Substitutions in a minibinder against MraZ

The target was the division/cell wall cluster transcriptional repressor MraZ, from an unclassified Akkermansia.

Target sequence: MLLLSGRRLELPTVKAYTREKFQQLIDKIEATPGYTEAQIDLFIGRLYANCVEAIINAQGKLLIPKQMCEHAQLSSSVRLAARRGYFELWEPSLYEEVSRRENANISDINQSYGIL

Starting binder sequence: SFSEDLVKFLLLLYNKPGGRVLVTDEDGNEMVVTAEVLPDGTLVTRYRFKGEIDQAFVKAADEEARKIFPDYEVTVSESGNVLELRLRRKPAQ

Here is the predicted structure of the unmutated complex.
Amino acid sequence: MLLLSGRRLELPTVKAYTREKFQQLIDKIEATPGYTEAQIDLFIGRLYANCVEAIINAQGKLLIPKQMCEHAQLSSSVRLAARRGYFELWEPSLYEEVSRRENANISDINQSYGIL
Amino acid sequence: SFSEDLVKFLLLLYNKPGGRVLVTDEDGNEMVVTAEVLPDGTLVTRYRFKGEIDQAFVKAADEEARKIFPDYEVTVSESGNVLELRLRRKPAQ
Repeated sequence: MLLLSGRRLELPTVKAYTREKFQQLIDKIEATPGYTEAQIDLFIGRLYANCVEAIINAQGKLLIPKQMCEHAQLSSSVRLAARRGYFELWEPSLYEEVSRRENANISDINQSYGIL
Repeated sequence: SFSEDLVKFLLLLYNKPGGRVLVTDEDGNEMVVTAEVLPDGTLVTRYRFKGEIDQAFVKAADEEARKIFPDYEVTVSESGNVLELRLRRKPAQ
């Protein structure tokens, strides 16, 4: 597992990728039109610089680095959200807030389709 | 249903004693994961499903736990809506 200190809608989270899913993300970024090769290389370099490979402790369990726990404000209770191609680890009240922001942000699309 | 990647991640993710992991999959299915360490060092992980236990999850957890933890005795049991996974380190050989 690769861990990334990231954000969603301005809120801090830890993103978790399998190596396969992270490589798929890299491939998608490399195929993005409208940017130079140098711009793409810079962005991919920053992604790798913000990733760590998850550490397996002596008990055979995956540990989240302390710096990432501090970034995402993780403690005893964690909300795990499945996303398209990766997972997010949330402090539970931040998860509720990001969900509220996500719902607010669909209003323009929903005006077009009238589904929700 | 819970994906194979999610099952593998959950098996590896250590939950501190007294803590819990609240899980939502892509379809909105929910469960709560807790863990404890028994006095003999056995790790007990409990997966409390909001609804009925997902049998695909049970099968995947059993199969993957035996691959990931070859030095452990793996016991899988169900009670109500709770799947219990016990990992006990095998005796020295």

All structures and binding effects described here were computed, not measured.

The first design made L12S in the binder's first helix, where Leu12 packed against the target's Leu62 and shared a backbone hydrogen bond with it. The substitution was predicted to impair binding severely, and no reliable pose emerged. Serine could still offer the backbone bond, so the loss of nonpolar packing was the likelier cause.

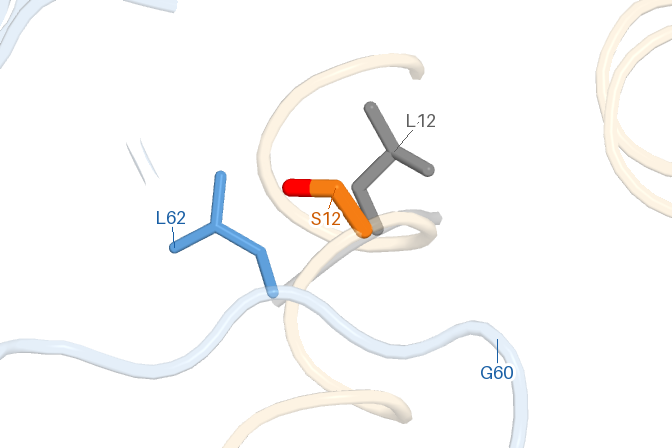
L12S near target Gly60 and Leu62, overlaid on the earlier pose, with the old side chain gray, the new one orange and the target's residues blue. These views use one predicted model apiece and draw its polar contacts as dashes; the text follows the consensus of the predictions, so the two can differ.

In the same helix, F9N replaced a ring that lay among the target's Met1, Ala16, Leu80, Phe87 and Leu89. Predicted binding fell sharply, leaving the binder's placement uncertain. A small, polar amide was probably a poor filler for so hydrophobic a pocket.

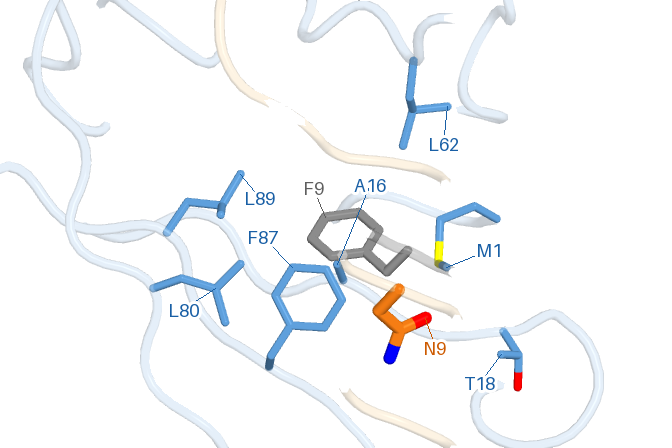
F9N amid target Met1, Ala16, Leu80, Phe87 and Leu89.

L11Y altered a helix residue whose backbone hydrogen-bonded to the target's Lys61. This was predicted to impair binding greatly, with no dependable pose. The contacts did not explain why, though the larger ring may have disturbed the binder's own packing.

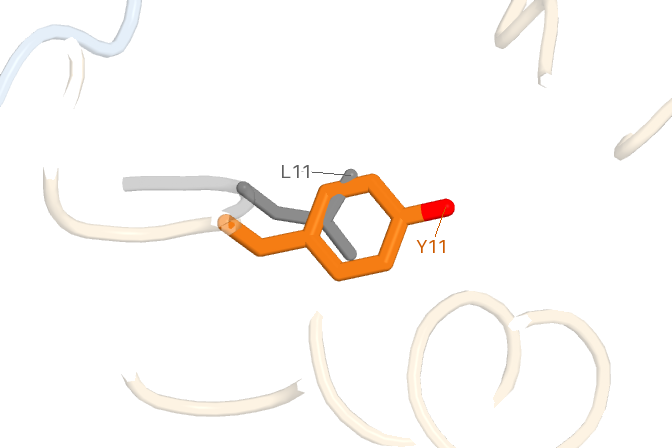
L11Y, with no target residue close enough to be drawn.

Next came N15G, in the loop after the helix, where Asn15 only grazed the target's Ser76. The model predicted much weaker binding and could not place the binder with confidence. So slight a contact hardly accounted for that; perhaps glycine loosened the loop.

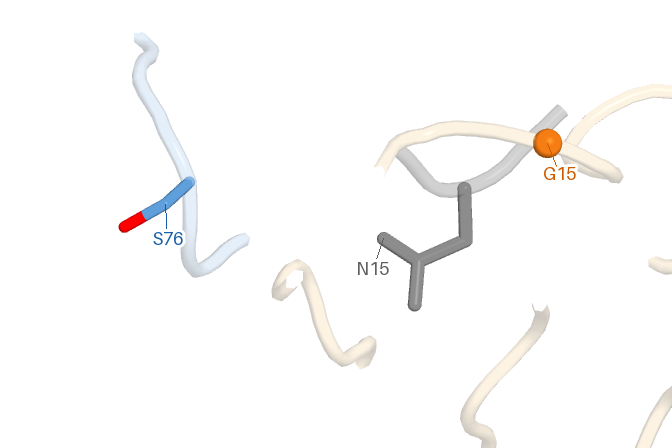
N15G near target Ser76, overlaid on the earlier pose.

L6D and Y14F were tried together. The binder's Leu6, in the helix, rested on target Leu80 and Phe87, while its loop residue Tyr14 lay against Lys61 and bonded to Leu62 backbone to backbone. The pair was predicted to impair binding, and the pose was unreliable. Burying aspartate against nonpolar residues would be costly, but the missing tyrosine hydroxyl could also have mattered.

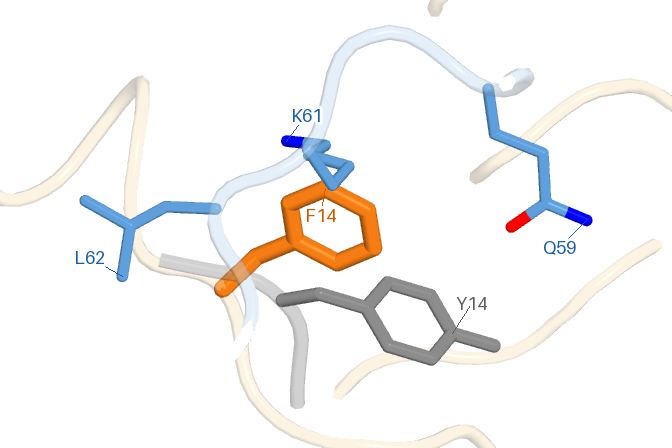
Y14F near target Gln59, Lys61 and Leu62, overlaid on the earlier pose.

Another design combined L6F, at that same contact with target Leu80 and Phe87, with D25Q, at a first-strand position that just brushed target Ala82. Binding was predicted to suffer, again without a trustworthy pose. The ring may have crowded its neighbors, although the two effects could not be separated.

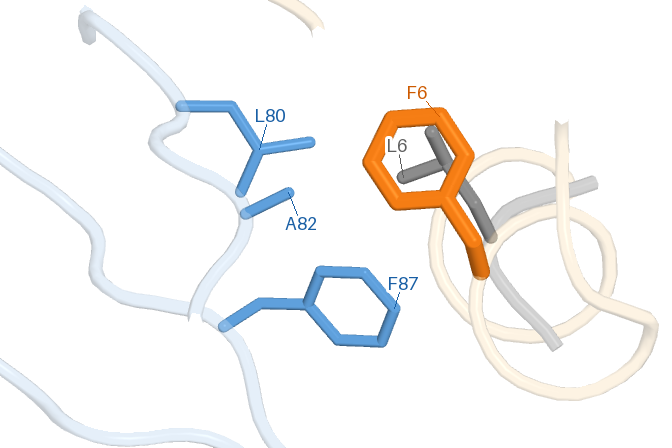
L6F beside target Leu80, Ala82 and Phe87.

G19M and F69Y changed two binder loop positions: Gly19 scarcely reached the target's Ser76, and Phe69 lay on Gly60 and Lys61. Together they were predicted to improve binding, and this design became the running best. Met19 now packed against Ser76, while Tyr69 kept the ring's contacts and hydrogen-bonded to the Gly60 backbone. Either addition could have supplied the gain.

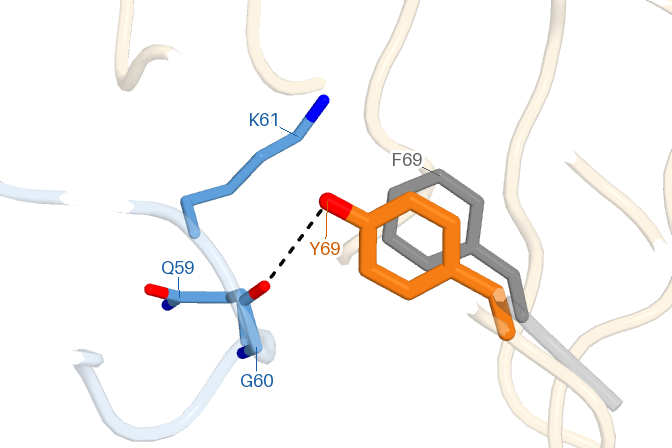
F69Y beside target Gln59, Gly60 and Lys61.

On that background, L13I was paired with R20I. The binder's Leu13, just past the helix, touched target Ile64, and Arg20, in the first strand, made backbone hydrogen bonds with target Ser76 and Val78. The combination was predicted to impair binding. Ile13 kept Ile64 and reached Leu89, and Ile20 preserved the backbone bonds, so these contacts offered no explanation.

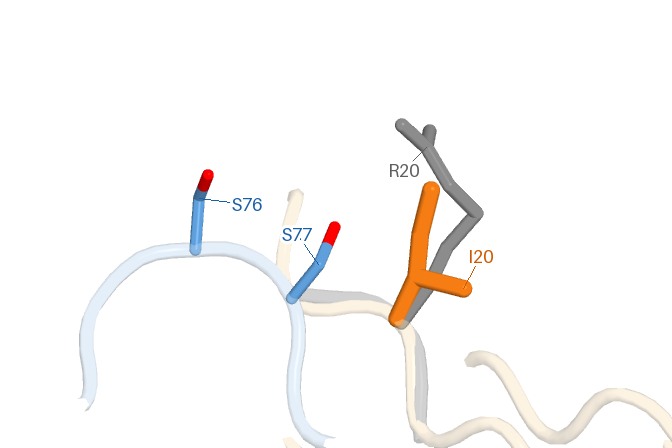
R20I beside target Ser76 and Ser77.

L13I was then made alone, again replacing the leucine on target Ile64. It too was predicted to impair binding, so it could have accounted for the preceding result. Ile13 again reached Leu89, but the binder's Tyr14 lost its packing on target Leu63. Branching close to the backbone may have shifted the loop.

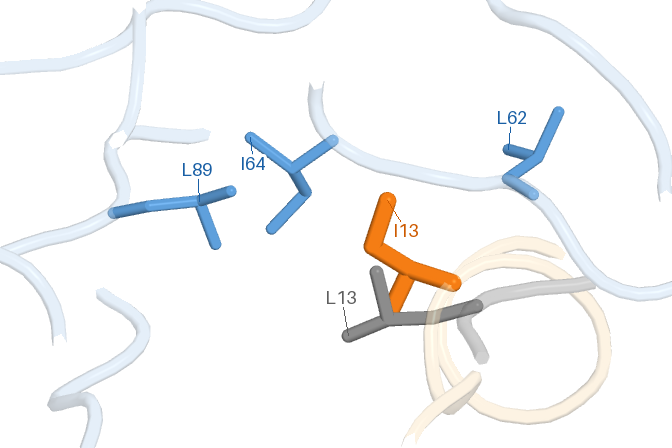
L13I among target Leu62, Ile64 and Leu89.

Y69F, which removed the hydroxyl from the ring lying on target Gly60 and Lys61, was joined by L87A, in the binder's fifth strand, where leucine made only glancing contact with Lys61. A large loss of binding was predicted, with no credible pose. The hydrogen bond to Gly60 was presumably gone, and alanine may have left a cavity in the binder, but neither effect was isolated.

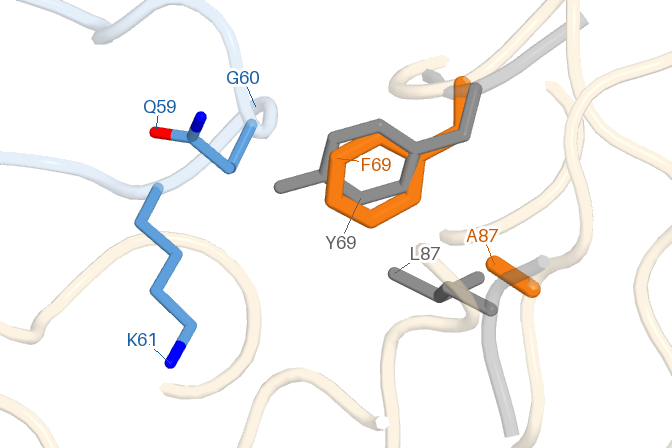
Y69F and L87A, with target Gln59, Gly60 and Lys61.

F9W enlarged the binder's ring in the pocket formed by target Met1, Ala16, Leu80, Phe87 and Leu89. It was predicted to impair binding heavily. Tryptophan picked up Leu3 and Leu62 but lost Leu80 and Leu89, and the binder's Tyr14 came off Leu63. Taken with the asparagine result, this suggested that the pocket needed the right shape as well as nonpolar character.

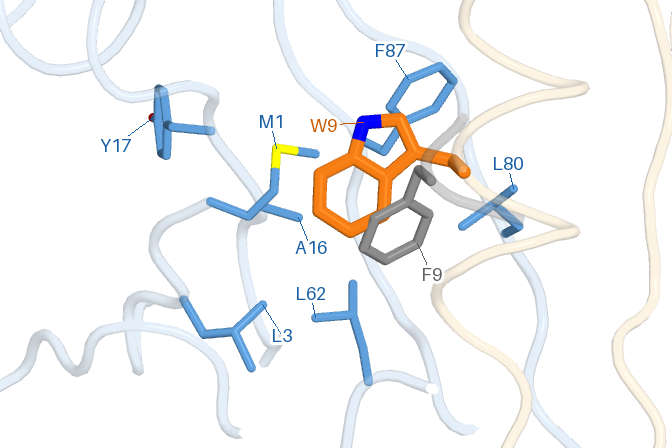
F9W amid target Met1, Leu3, Ala16, Leu62, Leu80 and Phe87.

R20K exchanged one positive side chain for another where the binder's backbone paired with target Ser76 and Val78. Predicted binding was essentially unchanged, and arginine was retained. Lysine kept the same bonds, as would be expected of main-chain contacts.

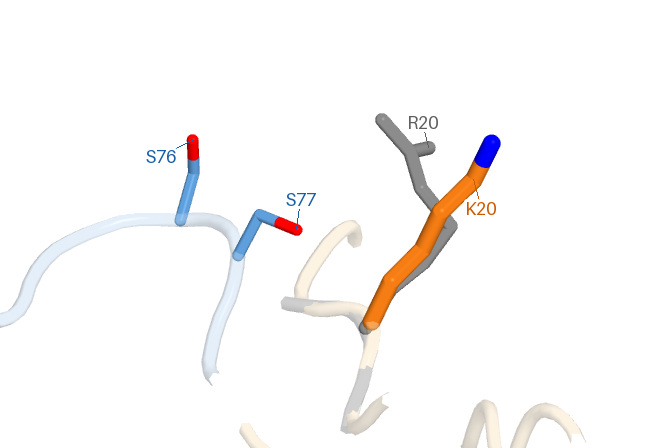
R20K beside target Ser76 and Ser77.

In the binder's third strand, L43E put an acid in place of a leucine that touched the target's Gln59. The substitution was predicted to improve binding and joined the running best. Glu43 formed a salt bridge with target Lys61, the likely source of the gain. The binder's Tyr69 also switched its hydrogen bond from Gly60 to Lys61, Leu11 lost its bond to Lys61, and Thr24 gained a backbone bond with target Ala82.

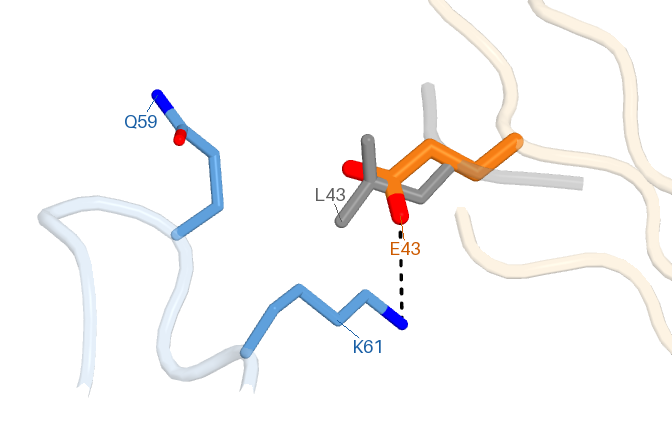
L43E beside target Gln59 and Lys61.

R20M removed the charge from the binder residue whose backbone paired with target Ser76 and Val78. Improved binding was predicted, making this the running best. The backbone bonds were unchanged, so the contacts gave no reason. Since lysine had behaved like arginine, shedding positive charge near the target's basic residues may have helped.

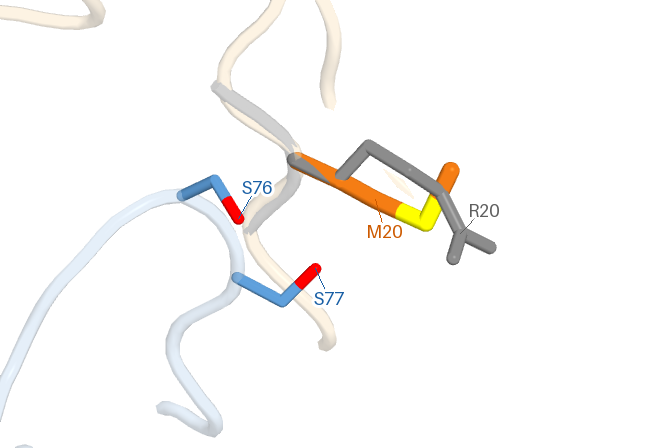
R20M beside target Ser76 and Ser77.

M20R restored arginine at that backbone pairing, alongside T24I. Farther along the binder's strand, Thr24 hydrogen-bonded to target Arg79 and paired with the backbones of Leu80 and Ala82. This design was predicted to impair binding drastically. Arg20 kept its bonds, but Ile24 merely packed on Arg79. The binder's Phe9, Met19 and Glu26 also lost contact with target Leu62, Val78 and Arg83, respectively. The reversion gave up an earlier gain, and losing threonine's hydrogen bonds probably deepened the drop.

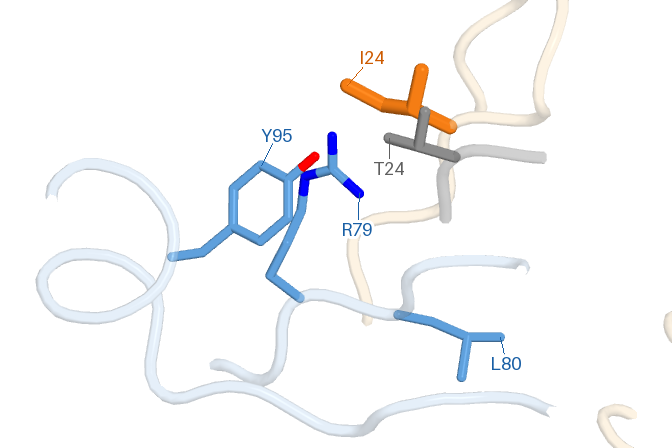
T24I near target Arg79, Leu80 and Tyr95.

M20R was also combined with F9M, which replaced the binder's ring among target Met1, Ala16, Leu62, Leu80, Phe87 and Leu89. The two were predicted to impair binding. Arg20 kept its backbone pairing, but Met9 touched only Phe87; the binder's Val23 left target Leu80, while Leu22 reached Pro92. Flexible methionine seemed to fill the pocket poorly, though the reversion alone might have explained the decline.

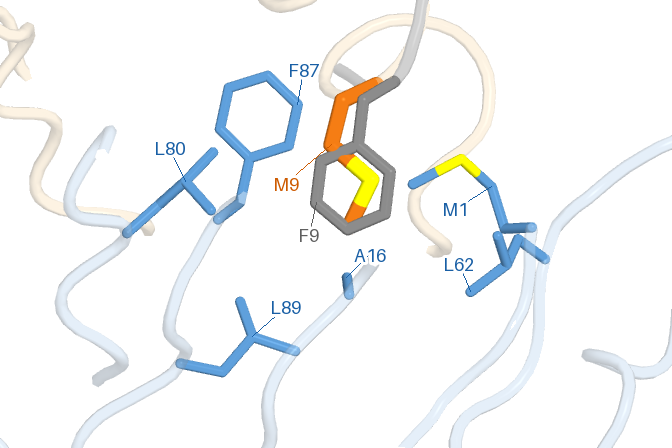
F9M amid target Met1, Ala16, Leu62, Leu80, Phe87 and Leu89.

The best design overall carried G19M, R20M, L43E and F69Y. It was predicted to bind far better than the starting design, with a confidently modelled interface.

Final binder sequence: SFSEDLVKFLLLLYNKPGMMVLVTDEDGNEMVVTAEVLPDGTEVTRYRFKGEIDQAFVKAADEEARKIYPDYEVTVSESGNVLELRLRRKPAQ

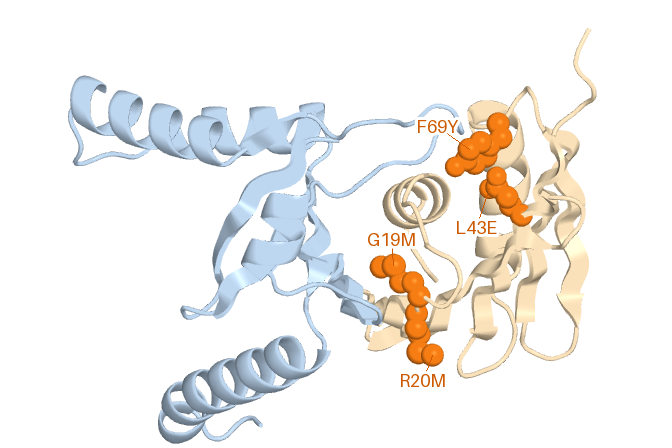
The final complex, with the target pale blue, the binder pale orange and the side chains that differ from the start as orange spheres.

For this target, the predictions favored a hydrophobic helix face and adjoining loop. Binder Phe9 filled the pocket around target Leu80, Phe87 and Leu89, with leucines at 6, 12 and 13 meeting Leu80, Leu62 and Ile64, and the Tyr14 backbone pairing with Leu62. They also favored a strand running along target residues 76 to 82, with methionine over arginine at binder position 20 and a hydrogen-bonding threonine at 24. Target Lys61 was well served by an acid at binder position 43 and a tyrosine at 69, although Tyr69 was introduced only together with Met19.

The predictions argued against a polar or oversized residue at binder position 9, serine at 12 and isoleucine at 13. They also disfavored replacing Leu11 with tyrosine or Asn15 with glycine, even though those side chains had little contact with the target.